Q: Which surface of the target does the binder cover?

A: The target is a HicA family toxin from a type II toxin-antitoxin system of a Patescibacteria bacterium. The binder, an antibody Fv, covers a nonpolar patch between two helices, the basic side chains beside it, and the edge of a neighboring sheet. All complexes here are computer models, and the binding outcomes are predicted from them, not measured.

Q: Here is the target sequence: MPMLKAKDIIRVLKVFGFFEVRTKGSHIFFKHSDGRVTLVPRQGGEDIGRGLLRQILREIKITSEEFSKLL

And here is the starting antibody: VH: EVQLVQSGAEVKKPGESLKISCKGSGYNILLYPMGWVRQMPGKGLEWMGVIFPVNSETRYSPSFQGQVTISADKSISTAYLQWSSLKASDTAMYYCARTDPDPETEPSTDYMDVWGKGTTVTVSS VL: QSVLTQPPSASGTPGQRVTISCSGSSSNIGVSGVYWYQQLPGTAPKLFIYRNNERPSGVPDRFSGSKSGTSASLAISGLRSEDEADYYCAAEDRSTGNTVFGTGTKVTVL

How do we refer to their residues?

A: Binder residues carry HC for the heavy chain or LC for the light chain, and residues without a prefix are the target's. Numbering runs sequentially along each chain, not by an antibody scheme. Each round mutates the template, meaning the best design so far, and is judged against it.

Q: HC N28, in CDR-H1, has no stable contact with the target. What does HC N28R do?

A: It is predicted to impair binding, so it is dropped. The arginine reaches the backbone of K69 and forms a hydrogen bond, a gain that leaves the setback unexplained.

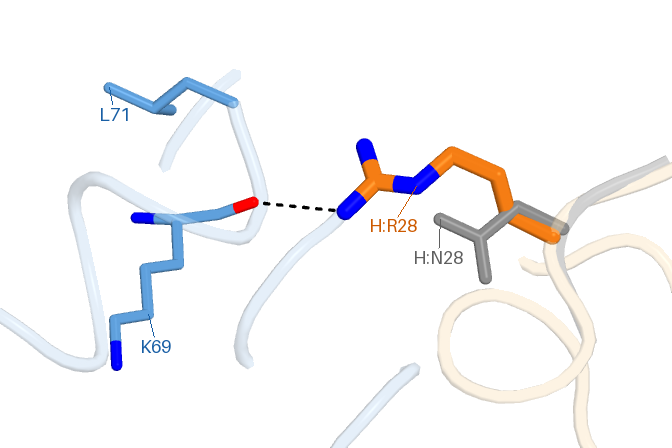
HC N28R near K69 and L71, with the old side chain gray, the new one orange and target residues blue. Only one of the repeated predictions is pictured each time, with dashes for its possible hydrogen bonds; the discussion ignores those that don't recur across predictions.

Q: HC V54, in CDR-H2, rests against V15, F16 and L70. What about HC V54M?

A: Predicted affinity decreases sharply, and valine stays. The variant cannot be placed reliably on the target. Methionine is also nonpolar, but may be too long for this spot.

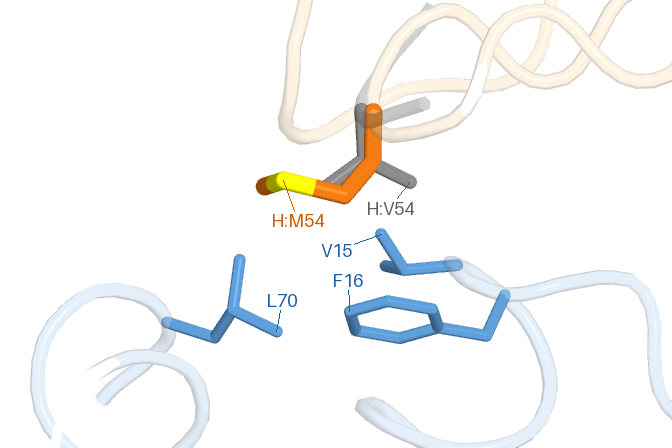
HC V54M with V15, F16 and L70.

Q: HC T105, in CDR-H3, hydrogen-bonds to K14 through its backbone. How does HC T105I fare?

A: It is predicted to be tolerated, without a gain that would change the template. The isoleucine makes no lasting contact, while HC D110 picks up a salt bridge to K14, perhaps offsetting the lost bond.

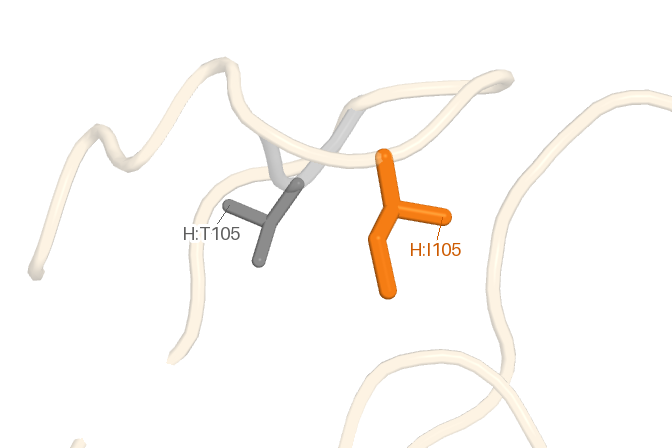
HC T105I, with the old binder laid onto the new pose and no target residue close enough to draw.

Q: HC E57 hydrogen-bonds to H32 and pairs with R36, close to the acidic D34. HC P101 lies against R11, K14 and V15. What comes of HC E57R/P101Y?

A: Predicted affinity holds about level, and neither mutation is kept. HC R57 pairs with D34 but sits near R36, exchanging one attraction and repulsion for another. The tyrosine meets I10, R11 and K14. Elsewhere CDR-H3 gains polar contacts with K14, E20 and R42, while HC V54 leaves L70 and HC P103 leaves K7 and R11. These changes plausibly cancel.

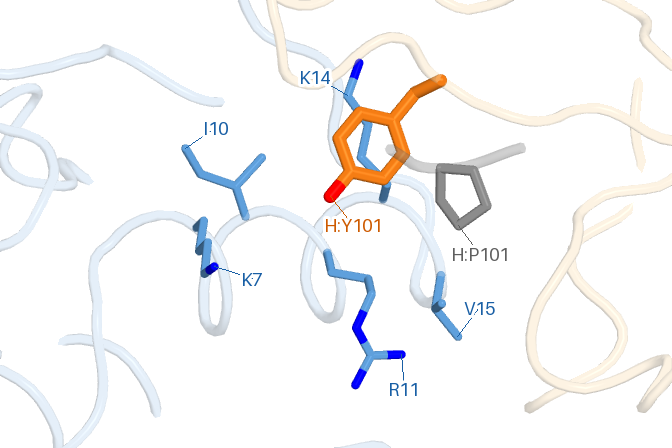
HC P101Y with K7, I10, R11, K14 and V15.

Q: HC F52 covers F16 and G17, while HC S108 only grazes K14, F18 and E20. What happens with HC F52D/S108W?

A: The pair is predicted to be severely damaging and is discarded. No dependable binding arrangement emerges. A charge against F16 could be costly, and tryptophan could crowd CDR-H3, but their effects cannot be separated.

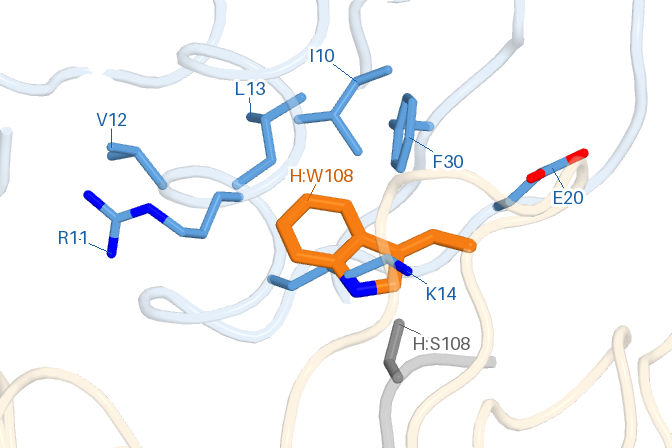
HC S108W laid onto the earlier design's pose, near residues including I10, K14, E20 and F30.

Q: HC N55, in CDR-H2, just brushes F16. What is predicted for HC N55Q?

A: Predicted affinity decreases, so the template stands. Glutamine makes fuller contact with F16, but HC V54 loses V15. The extra reach may not repay that disturbance.

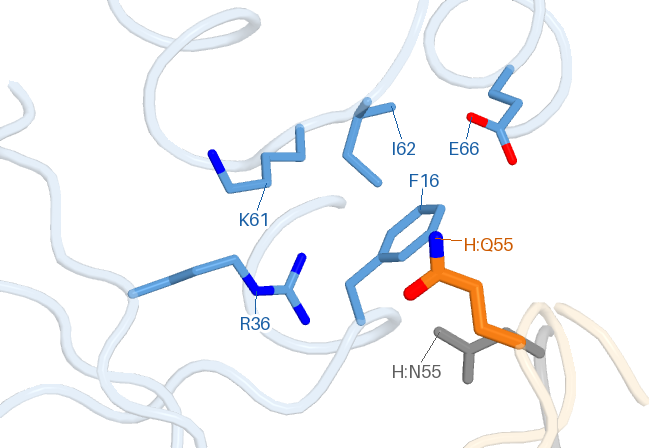
HC N55Q with F16, R36, K61, I62 and E66.

Q: And HC N55R, replacing the same asparagine at the edge of F16?

A: This is predicted to improve binding and becomes the template. Arginine lies along F16, hydrogen-bonds to the K61 backbone and forms a salt bridge with E66. HC V54 again loses V15, but HC F52 now reaches it, and HC S108 meets F19. Since glutamine also contacts F16, the advantage probably comes from arginine's charged tip, despite the positive R36 nearby.

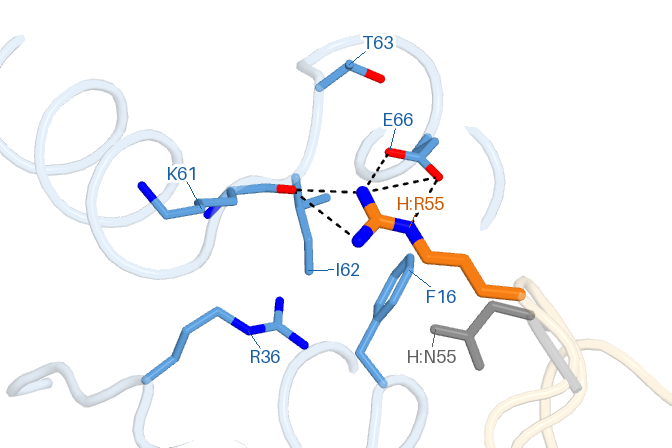
HC N55R with F16, R36, K61, I62, T63 and E66.

Q: HC R55 now engages F16, K61 and E66, and HC P101 still touches R11, K14 and V15. What does HC R55Y/P101Q do?

A: It is predicted to impair binding greatly and is not kept. Tyrosine retains F16, but offers E66 only a hydrogen bond and misses K61. Glutamine contacts I10, R11 and K14. HC F52 loses V15 and F16, and HC D102 loses its backbone bond to K14. New salt bridges to K14 from HC D110 and LC E92 apparently cannot compensate. Either mutation could be responsible.

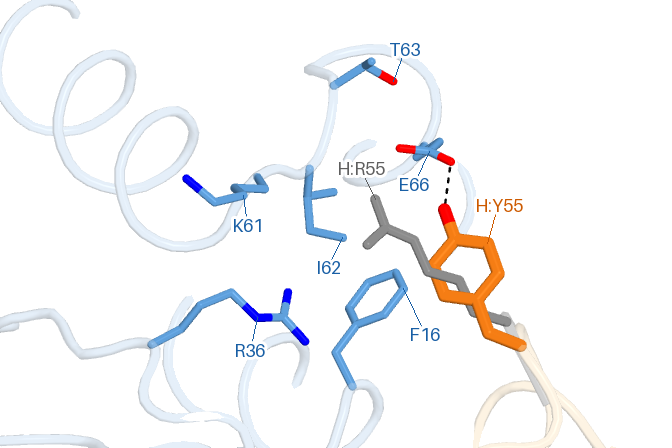
HC R55Y with F16, R36, K61, I62, T63 and E66.

Q: HC R59, in CDR-H2, hydrogen-bonds to the backbone of G17. How about HC R59S?

A: It is predicted to be damaging, so arginine remains. Serine seems too short to reach the target. CDR-H3 also loses contact with V15 and backbone bonds to K14, suggesting that the arginine helps seat more than its own loop.

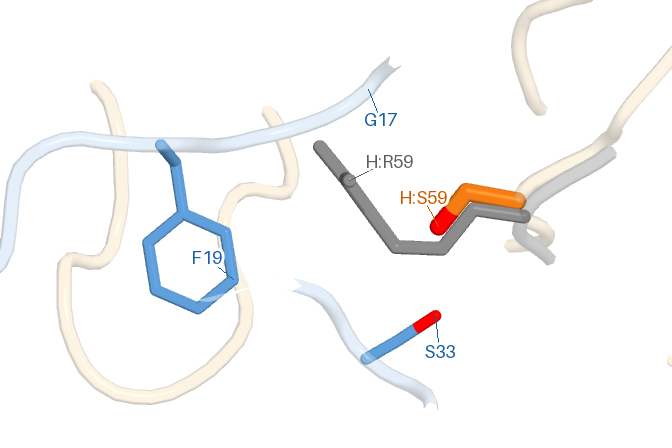
HC R59S with G17, F19 and S33.

Q: In this template, HC E106 of CDR-H3 sits against E20, another acid. What follows from HC E106D?

A: Predicted affinity increases, and the mutation joins the template. Aspartate remains near E20 but no longer presses against it. HC E104 gains a salt bridge to K7, HC D110 one to K14, and HC S108 a hydrogen bond to E20, while HC T105 releases K14 and HC S108 leaves F19. The shorter acid may ease repulsion and let the loop settle among better partners.

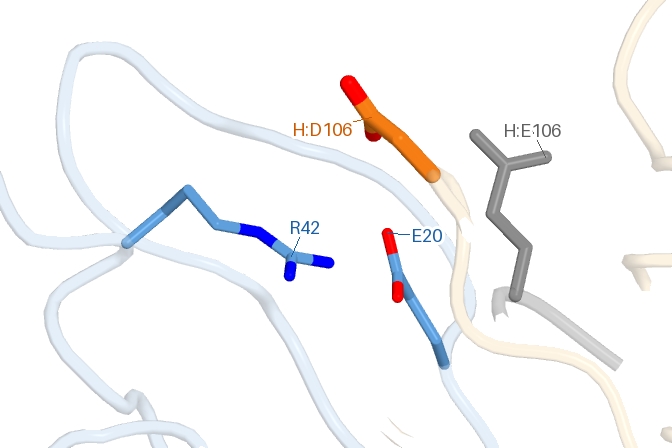
HC E106D near E20 and R42, with the old binder laid onto the new pose.

Q: LC T96, in CDR-L3, skims F19. Does LC T96N matter?

A: It is predicted to be tolerated, leaving the template unchanged. Asparagine touches F19 just as lightly, so neither small polar residue appears to contribute much.

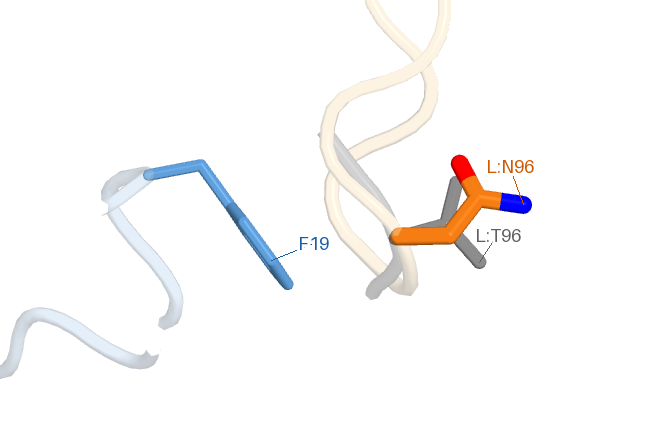
LC T96N beside F19.

Q: HC N28 still has no stable partner, and HC V54 now touches F16 and L70. What about HC N28R/V54P?

A: The pair is predicted to be advantageous, and both enter the template. Arginine hydrogen-bonds to the backbones of K69 and L71, at the target's C-terminal end. Proline contacts V15 as well as F16 and L70, and its compact ring may fit the patch while stiffening the loop. HC N28R alone is predicted to hurt the starting design, but the template has since changed and proline is never tried alone, so neither gets sole credit.

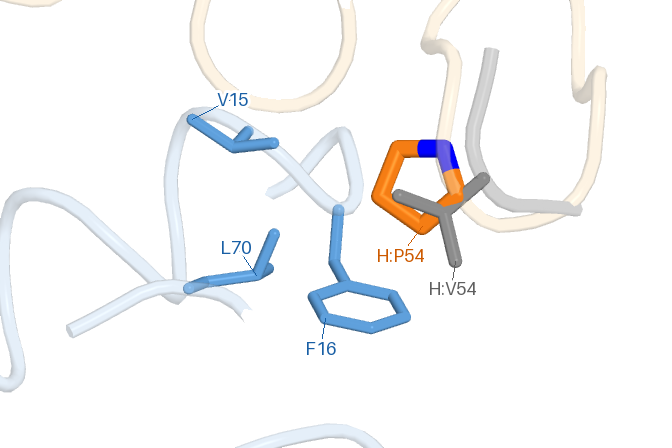
HC V54P with V15, F16 and L70.

Q: HC L30, in CDR-H1, leans on L70, while HC R55 holds F16, K61 and E66. How does HC L30P/R55I turn out?

A: Predicted affinity decreases steeply, and the pair is set aside. The model gives no trustworthy placement. Isoleucine lacks arginine's reach and charge, and proline could distort CDR-H1 or give up L70, so both are plausible causes.

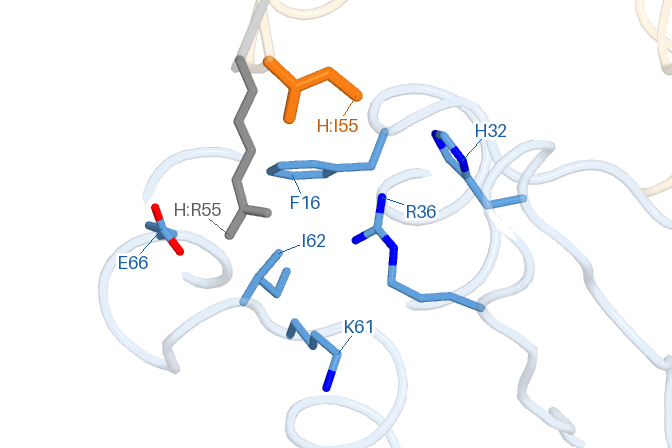
HC R55I with F16, H32, R36, K61, I62 and E66.

Q: HC P103, in CDR-H3, nestles against K7, I10 and R11. What does HC P103E bring?

A: Predicted binding is essentially unchanged, so proline stays. Glutamate keeps those contacts and adds a salt bridge to R11, and HC D106 is no longer close to E20. The cost of a more flexible loop may absorb these gains.

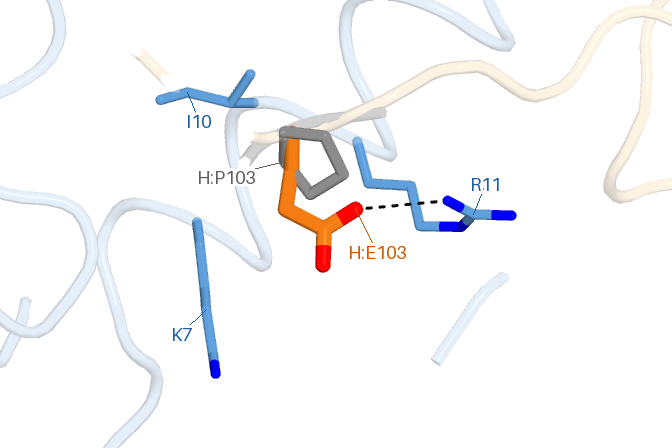
HC P103E with K7, I10 and R11.

Q: LC R94, in CDR-L3, lies against E20, forms a salt bridge with it, and hydrogen-bonds to the backbones of E20 and V21. What of LC R94H?

A: It is predicted to be tolerated, though it is not adopted. Histidine still touches E20 and bonds to its backbone. The salt bridge and the bond to V21 disappear, which suggests that they add little.

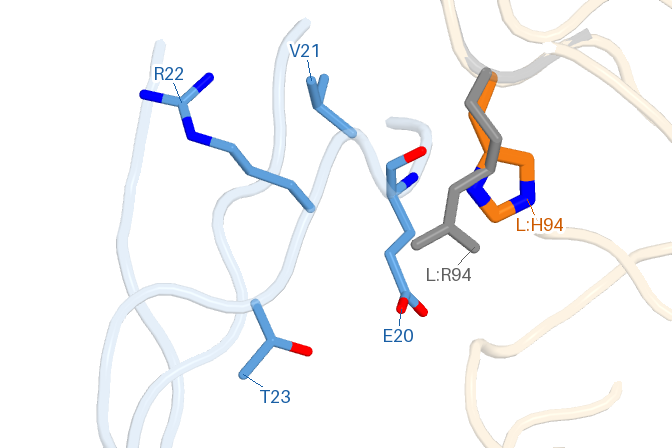
LC R94H with E20, V21, R22 and T23.

Q: HC T109, in CDR-H3, makes glancing contact with K14, and HC R55 still meets F16, K61 and E66. What happens with HC R55K/T109I?

A: It is predicted to impair binding, and the template holds. Lysine keeps F16 and the E66 salt bridge and adds I62, but loses the bond to K61. The isoleucine's backbone bonds to K14. Positive charge alone may not replace arginine's broad hydrogen-bonding tip, although HC T109I could also bear the cost.

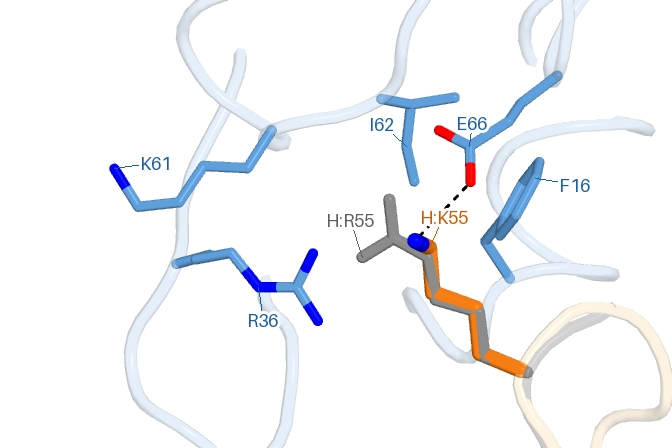
HC R55K with F16, R36, K61, I62 and E66.

Q: Starting from those same residues and contacts, what about HC R55H/T109Q?

A: This is predicted to be highly damaging and is rejected. The complex is too uncertain for its contacts to be read. Histidine, shorter and mostly neutral, probably cannot link K61 and E66, but the glutamine's share is unknown.

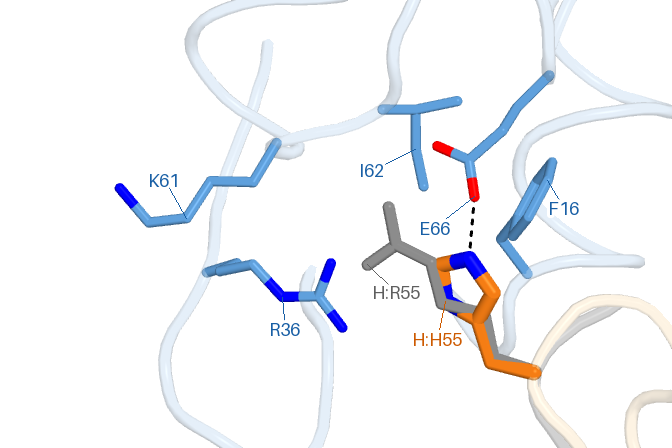
HC R55H with F16, R36, K61, I62 and E66.

Q: Which design comes out best overall?

A: The template carrying HC N28R/V54P/N55R/E106D, with the light chain unchanged. It is predicted to bind far better than the start, and its interface is modeled with confidence.

Its sequence is: VH: EVQLVQSGAEVKKPGESLKISCKGSGYRILLYPMGWVRQMPGKGLEWMGVIFPPRSETRYSPSFQGQVTISADKSISTAYLQWSSLKASDTAMYYCARTDPDPETDPSTDYMDVWGKGTTVTVSS VL: QSVLTQPPSASGTPGQRVTISCSGSSSNIGVSGVYWYQQLPGTAPKLFIYRNNERPSGVPDRFSGSKSGTSASLAISGLRSEDEADYYCAAEDRSTGNTVFGTGTKVTVL

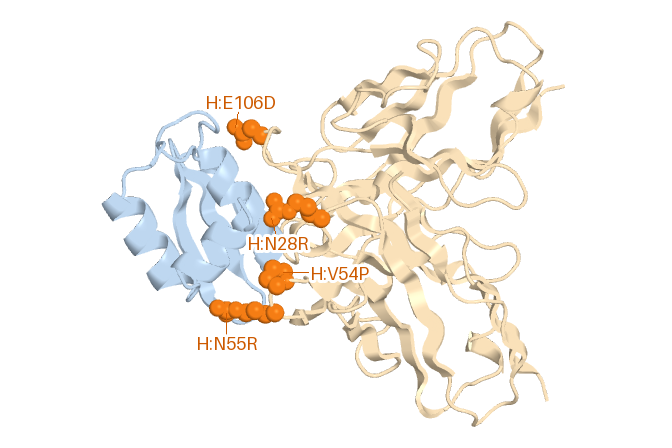
The whole final complex, with the target pale blue, the binder pale orange and side chains that differ from the start as orange spheres.

Q: What does this target want from a binder?

A: The predictions favor a close nonpolar fit over V15, F16 and L70, supplied by aromatic HC F52, compact HC P54, and HC L30 and HC L31. Around that patch they favor arginines that reach the target's backbone: HC R55 at K61, where it also pairs with E66, and HC R59 at G17. HC R28 at K69 and L71 is supported only in the company of the other retained mutations.

Along the basic helix, the models favor an acidic CDR-H3, with HC D100 facing R11, HC E104 facing K7 and HC D110 facing K14. Near E20 they prefer the shorter acid, HC D106, which meets T23 and R42 in the final complex. Exchanging or adding a salt bridge does not by itself guarantee a predicted gain.

They argue against methionine at HC 54, glutamine at HC 55 and a short side chain at HC 59. Replacing HC R55, or combining an acid at HC 52 with bulk at HC 108, also looks unfavorable, though that evidence comes only from paired mutations.